A nanobody against the chaperone modulatory protein CbpM

The starting design is a nanobody that sits across a loop and neighbouring helices of CbpM, a chaperone modulatory protein from Burkholderiales. All structures and binding effects described here come from computation, not measurement. Residues are numbered sequentially along each chain, without an antibody numbering scheme.

Target: MIATVLKSFPMDDSVLLSLQDIMRGCAQPETWVIELVQAGILEPLPAQAASPSEWRFASQALFTARAAWRLQHDLGVNLEGAALALDLISQLAELRAKLVRAGIEND

Starting nanobody: EVQLVESGGGLVQAGGSLRLSCAASGSTLGIRRRGWYRQAPGKQRVVVASILKDGILEYSNSVKGRFTISRDNAKNTVYLQMNSLKPEDTAVYYCWLRRGKNLQYWGQGTQVTVSS

Folding the sequences together gives this model.
Amino acid sequence: MIATVLKSFPMDDSVLLSLQDIMRGCAQPETWVIELVQAGILEPLPAQAASPSEWRFASQALFTARAAWRLQHDLGVNLEGAALALDLISQLAELRAKLVRAGIEND
Amino acid sequence: EVQLVESGGGLVQAGGSLRLSCAASGSTLGIRRRGWYRQAPGKQRVVVASILKDGILEYSNSVKGRFTISRDNAKNTVYLQMNSLKPEDTAVYYCWLRRGKNLQYWGQGTQVTVSS
């Protein structure tokens, strides 16, 4: 008897995070989150948002921001290095997914 | 190198519908966002709808509930279904996508004209 429907993958209308949500989830100041956006680590919505207060983020953005923080602090990379690493990890995941669909590699 | 080819524009009466298509040729690796912008005469180009890499859909307030963006990954094509069209929707519609941080690609644009 589970009456709860949990949206563990909010790919629809459900959860968009504000700038403040990212700040609180990472325990970091606004300037750090803005740097993540400027470095291309976070992808804000909408595409033409005029100011950071209008930004919204997919829920996955919190995990990405936390990964960026860990790269900076666990591995000592600067933010541009973290951006490169995360972009490459994302592209590898995309390529591996294509290989799995083609029957070449199991994840 | 991505090339974008739009189709489906035209003249339609208010209340009517049109479906725009945008086929992309070339590799889509690293595409973070794609969708549609429009530019009305004398106005700046503004976003209409987009799809993020993770599948999240974004609509401008002026088109929510009337327009639907979708994609067909097998055909590498993005669609914009435009219903309940209004004269203020008259514009050149541009297919658009962004690879990585800063690389943007634009189609040539397709005219949509909504007569009253």

In CDR1, L29 rests on target helix residues Q91, E94 and L95, while R32 and R33 form salt bridges with target D87 and E43. CDR2 lies against target L45, P46 and A58, and its K53 reaches target S90 and E94. In CDR3, R98 also pairs with target E43. Framework V47 holds target Q48. Each mutant is built on the current lead, the best design so far, and compared with it.

With T28→R + R32→H + E58→L in the sequence, predicted affinity is lower. No reliable pose emerges. CDR1's T28 only grazes the target, but R32 bridges to target D87 and CDR2's E58 hydrogen-bonds to the backbone of target A47. The replacements are poorly suited to those bonds, though no single substitution can be blamed.

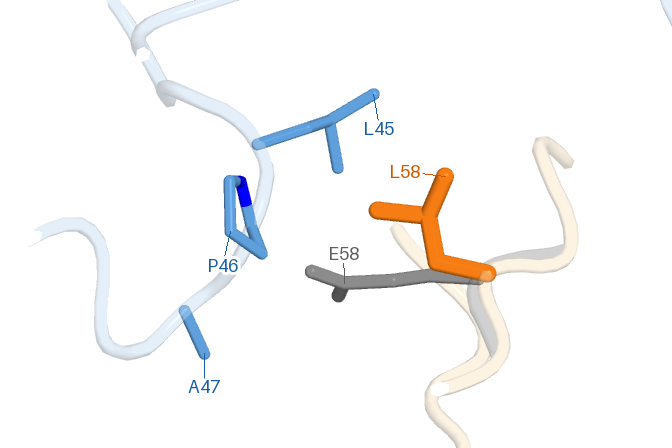
E58→L laid onto the earlier pose near target L45, P46 and A47, with the old side chain gray, the new one orange and target residues blue. Here and below, any dashes link polar atoms that lie close in one sampled model; the text follows the consensus of the predictions, so the two can differ.

N102→K in CDR3 is a predicted loss for binding. The asparagine has no stable contact with the target and the mutant has no dependable pose, so contacts do not explain the result.

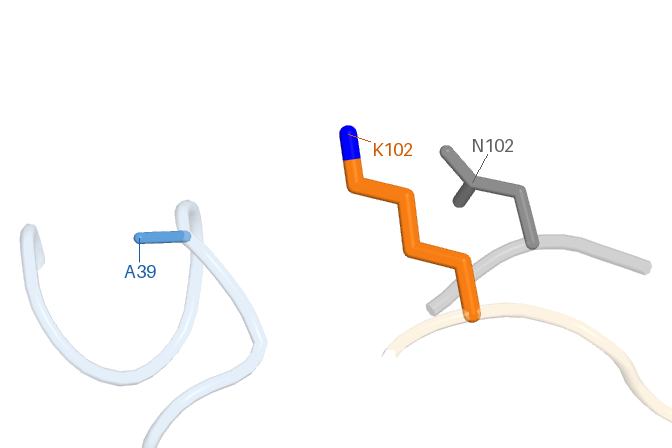
N102→K near target A39.

D54→E in CDR2 probably makes a better binder. The aspartate only brushes target M11 and A58, whereas glutamate packs against target A58 and Q60, presumably helped by its extra methylene. Binder I56 also gains target L16. Although R32 loses its salt bridge and K101 its hydrogen bond to target Q38, this becomes the current lead.

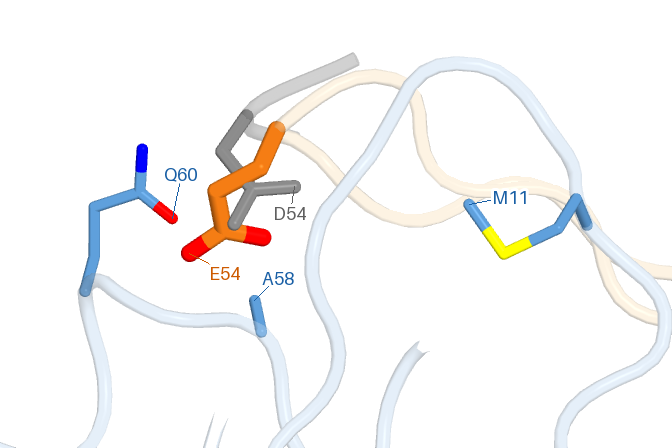
D54→E with target M11, A58 and Q60.

The R33→M mutant probably binds far less strongly. Arginine packs on target E43 and A47, pairs with the E43 charge and hydrogen-bonds to the backbone of target P44. Methionine cannot supply those polar bonds, and in this background the complex has no settled pose.

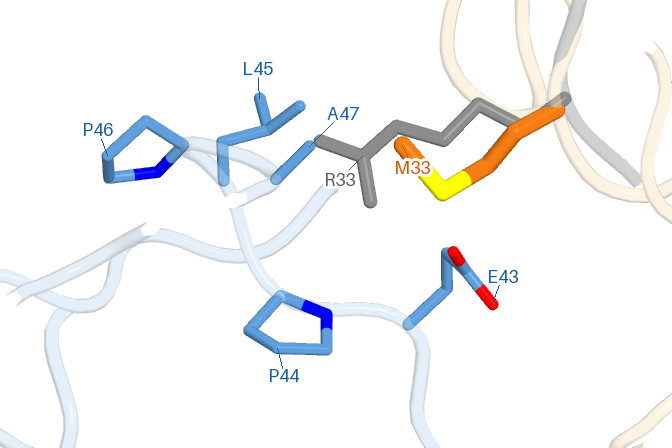
R33→M laid onto the earlier pose beside target E43 to A47.

Once I56→V + E58→D + N102→K are in place, affinity is expected to rise. Both CDR2 side chains shorten by one carbon. V56 keeps target A58 and exchanges target L16 for L45, while D58 retains target L45, P46 and the hydrogen bond to A47. K102 makes no lasting contact. Lysine was unfavorable alone, which suggests the CDR2 pair helps, but all three are carried forward together.

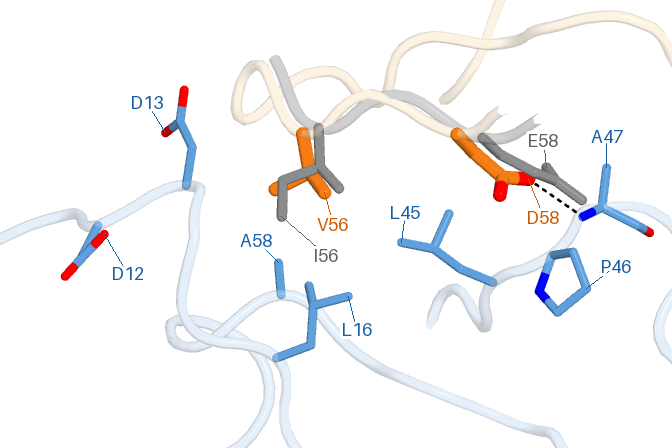
I56→V + E58→D with target L16, L45, P46, A47 and A58.

R33→M, made on this new lead, is a predicted gain for binding. Methionine gives up arginine's polar bonds but packs on target E43, L45 and A47. Binder W96 and R98 add packing on target A47 and E43, and framework R45 gains a backbone hydrogen bond to target Q48. The K53 salt bridge and the D58 hydrogen bond disappear. The shorter CDR2 residues may let the loop settle against methionine, which would account for the reversal. M33 is kept.

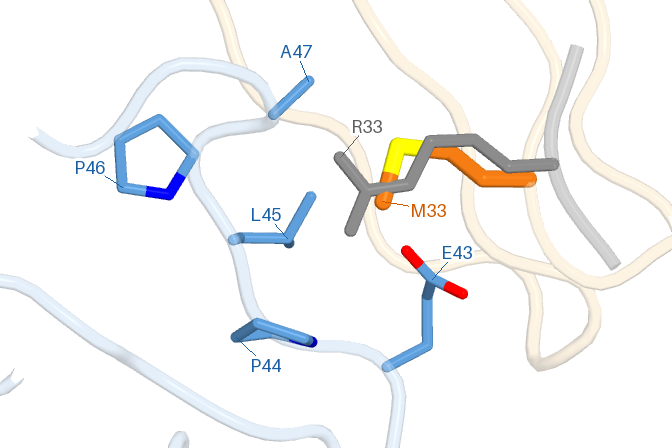
R33→M with target E43, P44, L45, P46 and A47.

L52→F + D58→I + W96→A probably makes a much worse binder. No credible pose remains. The original residues cover the target loop, L52 at E43 and L45, D58 at L45 and P46, and W96 at A47. Adding bulk in CDR2 while removing a CDR3 ring may spoil that fit.

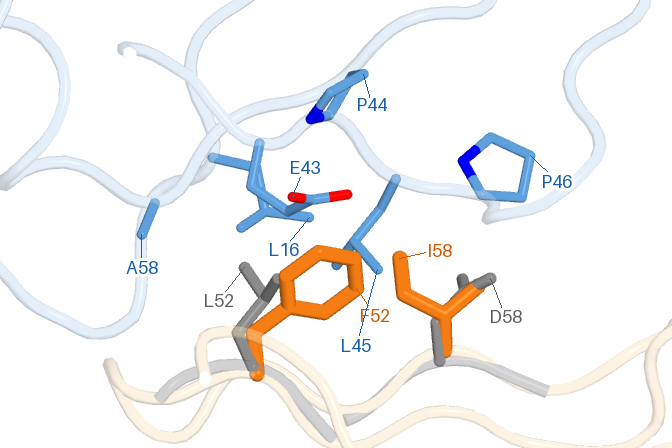
D58→I + L52→F laid onto the earlier pose near target E43, L45 and P46.

The L29→K + R32→Q + E54→L mutant probably binds much more weakly. It alters three separate contacts: L29 on the target helix, R32 at target G40 and E43, and E54 at target A58 and Q60. Without a trustworthy pose, their shares in the loss are unknown.

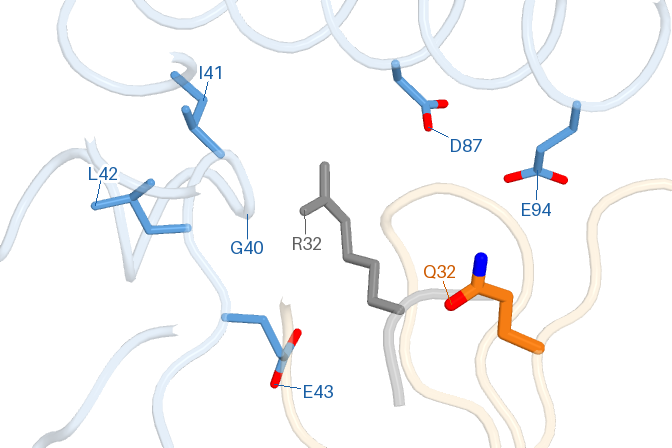
R32→Q laid onto the earlier pose near target G40, E43 and D87.

With G30→F + V56→I + R98→K, computed affinity is about unchanged. The pose shifts. F30 keeps glycine's backbone hydrogen bond to target E94 and adds packing along that helix, and K98 preserves the salt bridge to target E43. However, I56 loses target L16, and R32 lets go of target G40 and E43. Gains and losses appear to cancel, and the lead stays.

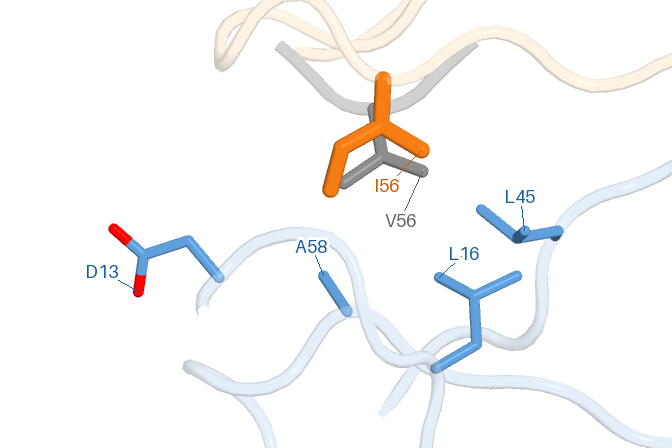
V56→I with target L16, L45 and A58.

V56→L is a large predicted loss for binding. Leucine touches the same target residues as valine, L16, L45 and A58, but binder M33 loses target L45 and A47, and framework Y37 loses target Q48. Leucine branches farther from the backbone than valine or isoleucine, and that shape may push the neighbouring surfaces apart.

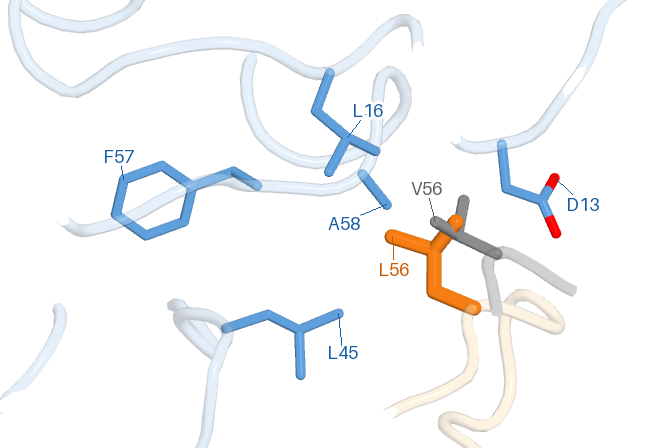
V56→L with target L16, L45, F57 and A58.

D58→N probably makes a far poorer binder. Aspartate lies against target L45 and P46, and the similarly sized amide yields no reliable pose. The charge may matter, although these packing contacts do not show why.

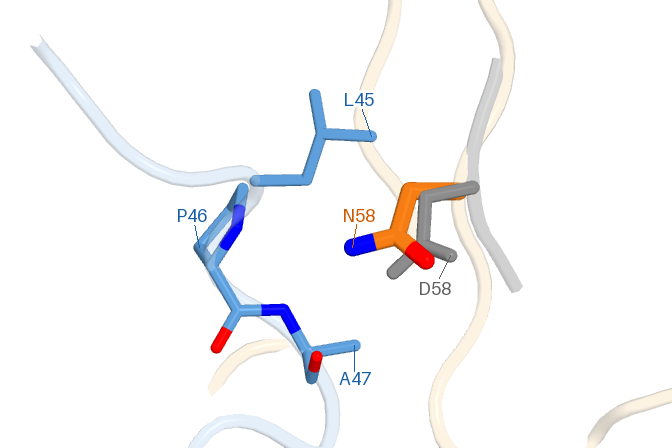
D58→N with target L45, P46 and A47.

The L29→V mutant probably binds about as strongly. Valine covers the same target Q91, E94 and L95, so this helical patch seems to accept either aliphatic side chain. The lead keeps leucine.

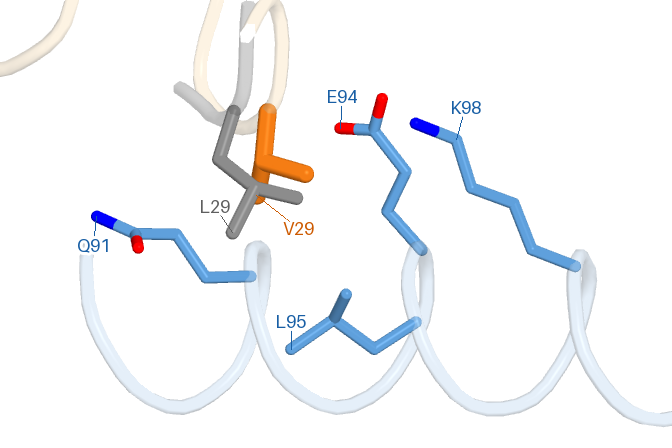
L29→V with target Q91, E94, L95 and K98.

Once G100→A is in CDR3, modelled affinity is higher. Glycine hardly reaches target G40 and D87, whereas the added methyl group packs on D87. Binder K102 gains target Q38 as K101 loses target A39. Alanine may both fill a small gap and restrict the loop's flexibility, and this mutant becomes the current lead.

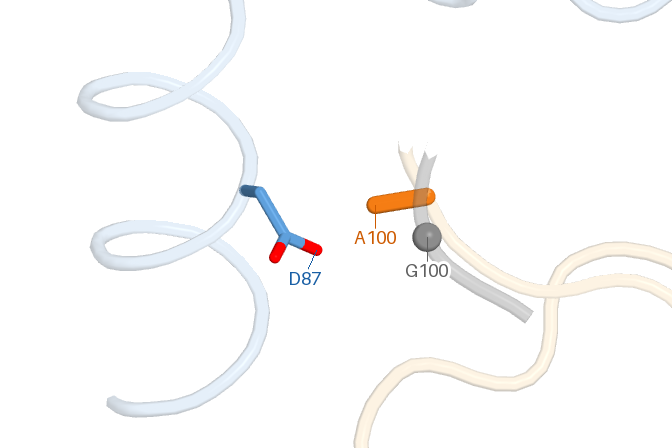
G100→A with target D87.

M33→I is predicted to cost a great deal of binding. Methionine's contacts with target E43, L45 and A47 all lapse, the pose moves, and binder V56 leaves target A58. Hydrophobicity alone is evidently insufficient. Arginine and methionine are both long and flexible, and the short, branched isoleucine probably lacks their reach.

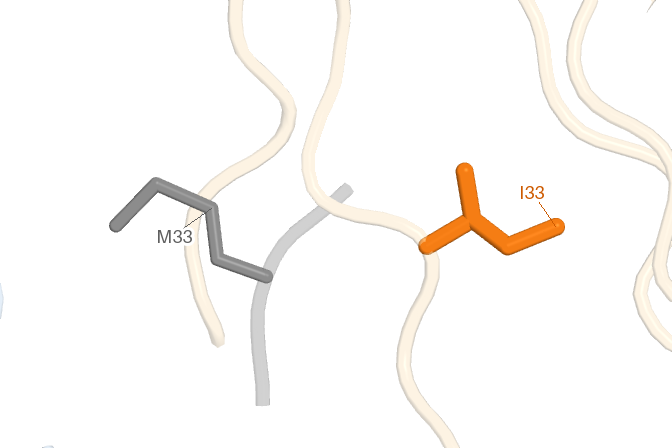
M33→I, with the old binder laid onto the new pose and no target residue close enough to draw.

L57→T in CDR2 is probably a neutral change. Neither side chain has a persistent target contact. Neighbouring D58 gains a salt bridge to target R56 without a clear benefit, and the substitution is not kept.

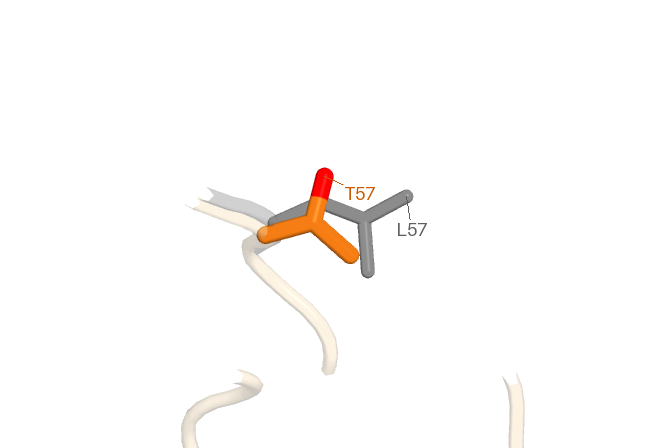
L57→T, with no target residue close enough to draw.

The D58→E mutant probably binds far less strongly. Glutamate keeps the charge and touches target P46 as well as L45, so the contacts do not explain the loss. It served in earlier leads, but the interface that now includes M33 may have room only for the shorter acid.

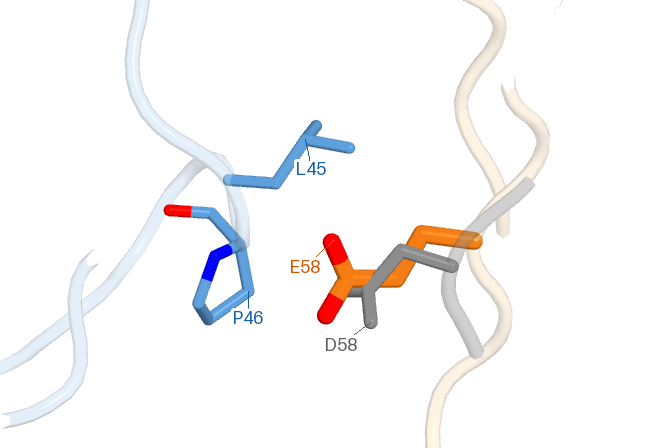
D58→E with target L45 and P46.

With L29→V + R32→E + A100→S, predicted affinity falls sharply. The mutant has no dependable pose. In the lead, R32 again bridges to target D87 and packs on target E43, so glutamate would put a negative charge between two acids. That is the likeliest cause, as V29 was tolerated alone, but serine also changes the A100 contact with target D87.

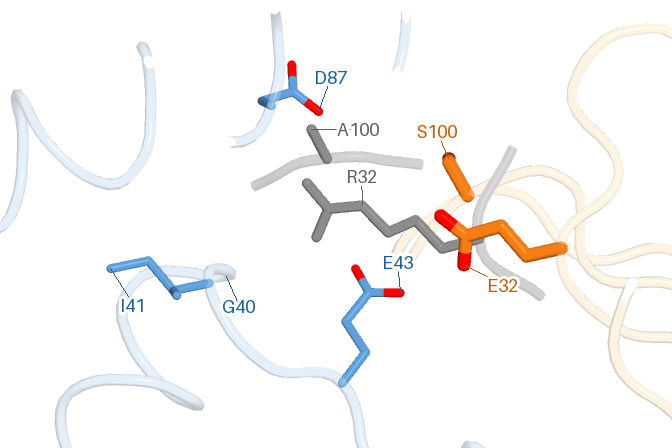
R32→E + A100→S with target G40, I41, E43 and D87.

R32→K + V56→L + R98→K is a predicted loss for binding. K98 maintains the salt bridge to target E43, and L56 keeps valine's partners. K32 only skims target G40 and E43, losing arginine's hydrogen bond and its bridge to target D87. Positive charge alone seems not to reproduce those contacts, though L56, already costly by itself, could account for the decline.

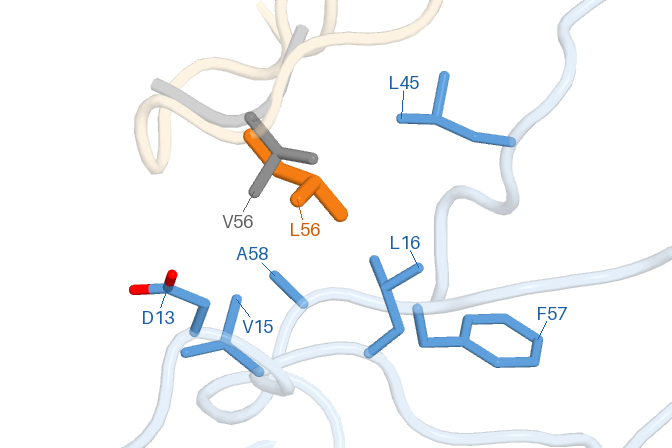
V56→L with target V15, L16, L45 and A58.

L29→Q + M33→I + K102→M probably makes a much weaker binder. The pose shifts, with Q29 off the target helix and I33 touching only target E43. M102 loses lysine's hydrogen bond to the backbone of target V37 and its packing on target Q38, and both R32 and A100 release target D87. The result agrees with I33 alone, leaving the other two effects uncertain.

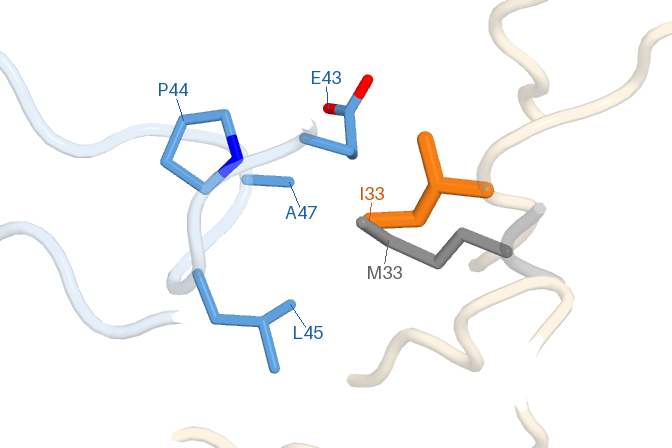
M33→I with target E43, P44, L45 and A47.

The best design overall carries R33→M + D54→E + I56→V + E58→D + G100→A + N102→K. It has a confidently modelled interface and is predicted to bind far better than the start.

Final nanobody: EVQLVESGGGLVQAGGSLRLSCAASGSTLGIRMRGWYRQAPGKQRVVVASILKEGVLDYSNSVKGRFTISRDNAKNTVYLQMNSLKPEDTAVYYCWLRRAKKLQYWGQGTQVTVSS

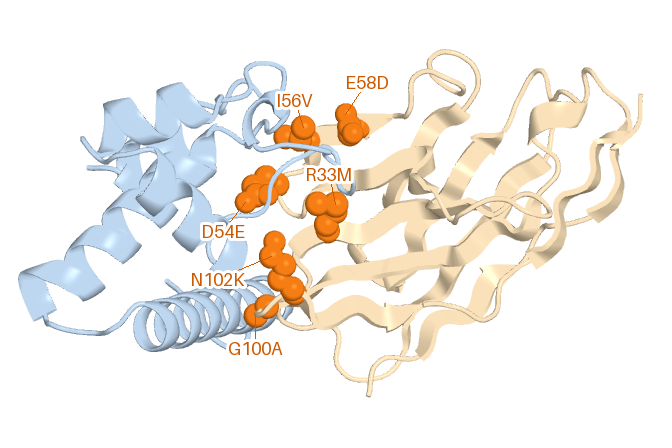
The final complex, with the target pale blue, the binder pale orange and side chains that differ from the start as orange spheres.

The predictions favor a close fit over the target loop from E43 to Q48. On the binder, that means flexible methionine at 33 together with compact valine at 56 and aspartate at 58, supported by L52, W96 and framework contacts to target Q48. Methionine is favored only in the later background, so these residues are best treated as a set. Around them, the models favor leucine or valine at 29 against the target helix, glutamate at 54 reaching target A58 and Q60, and alanine at 100 beside target D87. The target acids D87 and E43 are met by arginine at 32 and a basic residue at 98. The predictions argue against isoleucine at 33, leucine at 56, and asparagine or glutamate at 58 in this interface and, less conclusively, against replacing R32.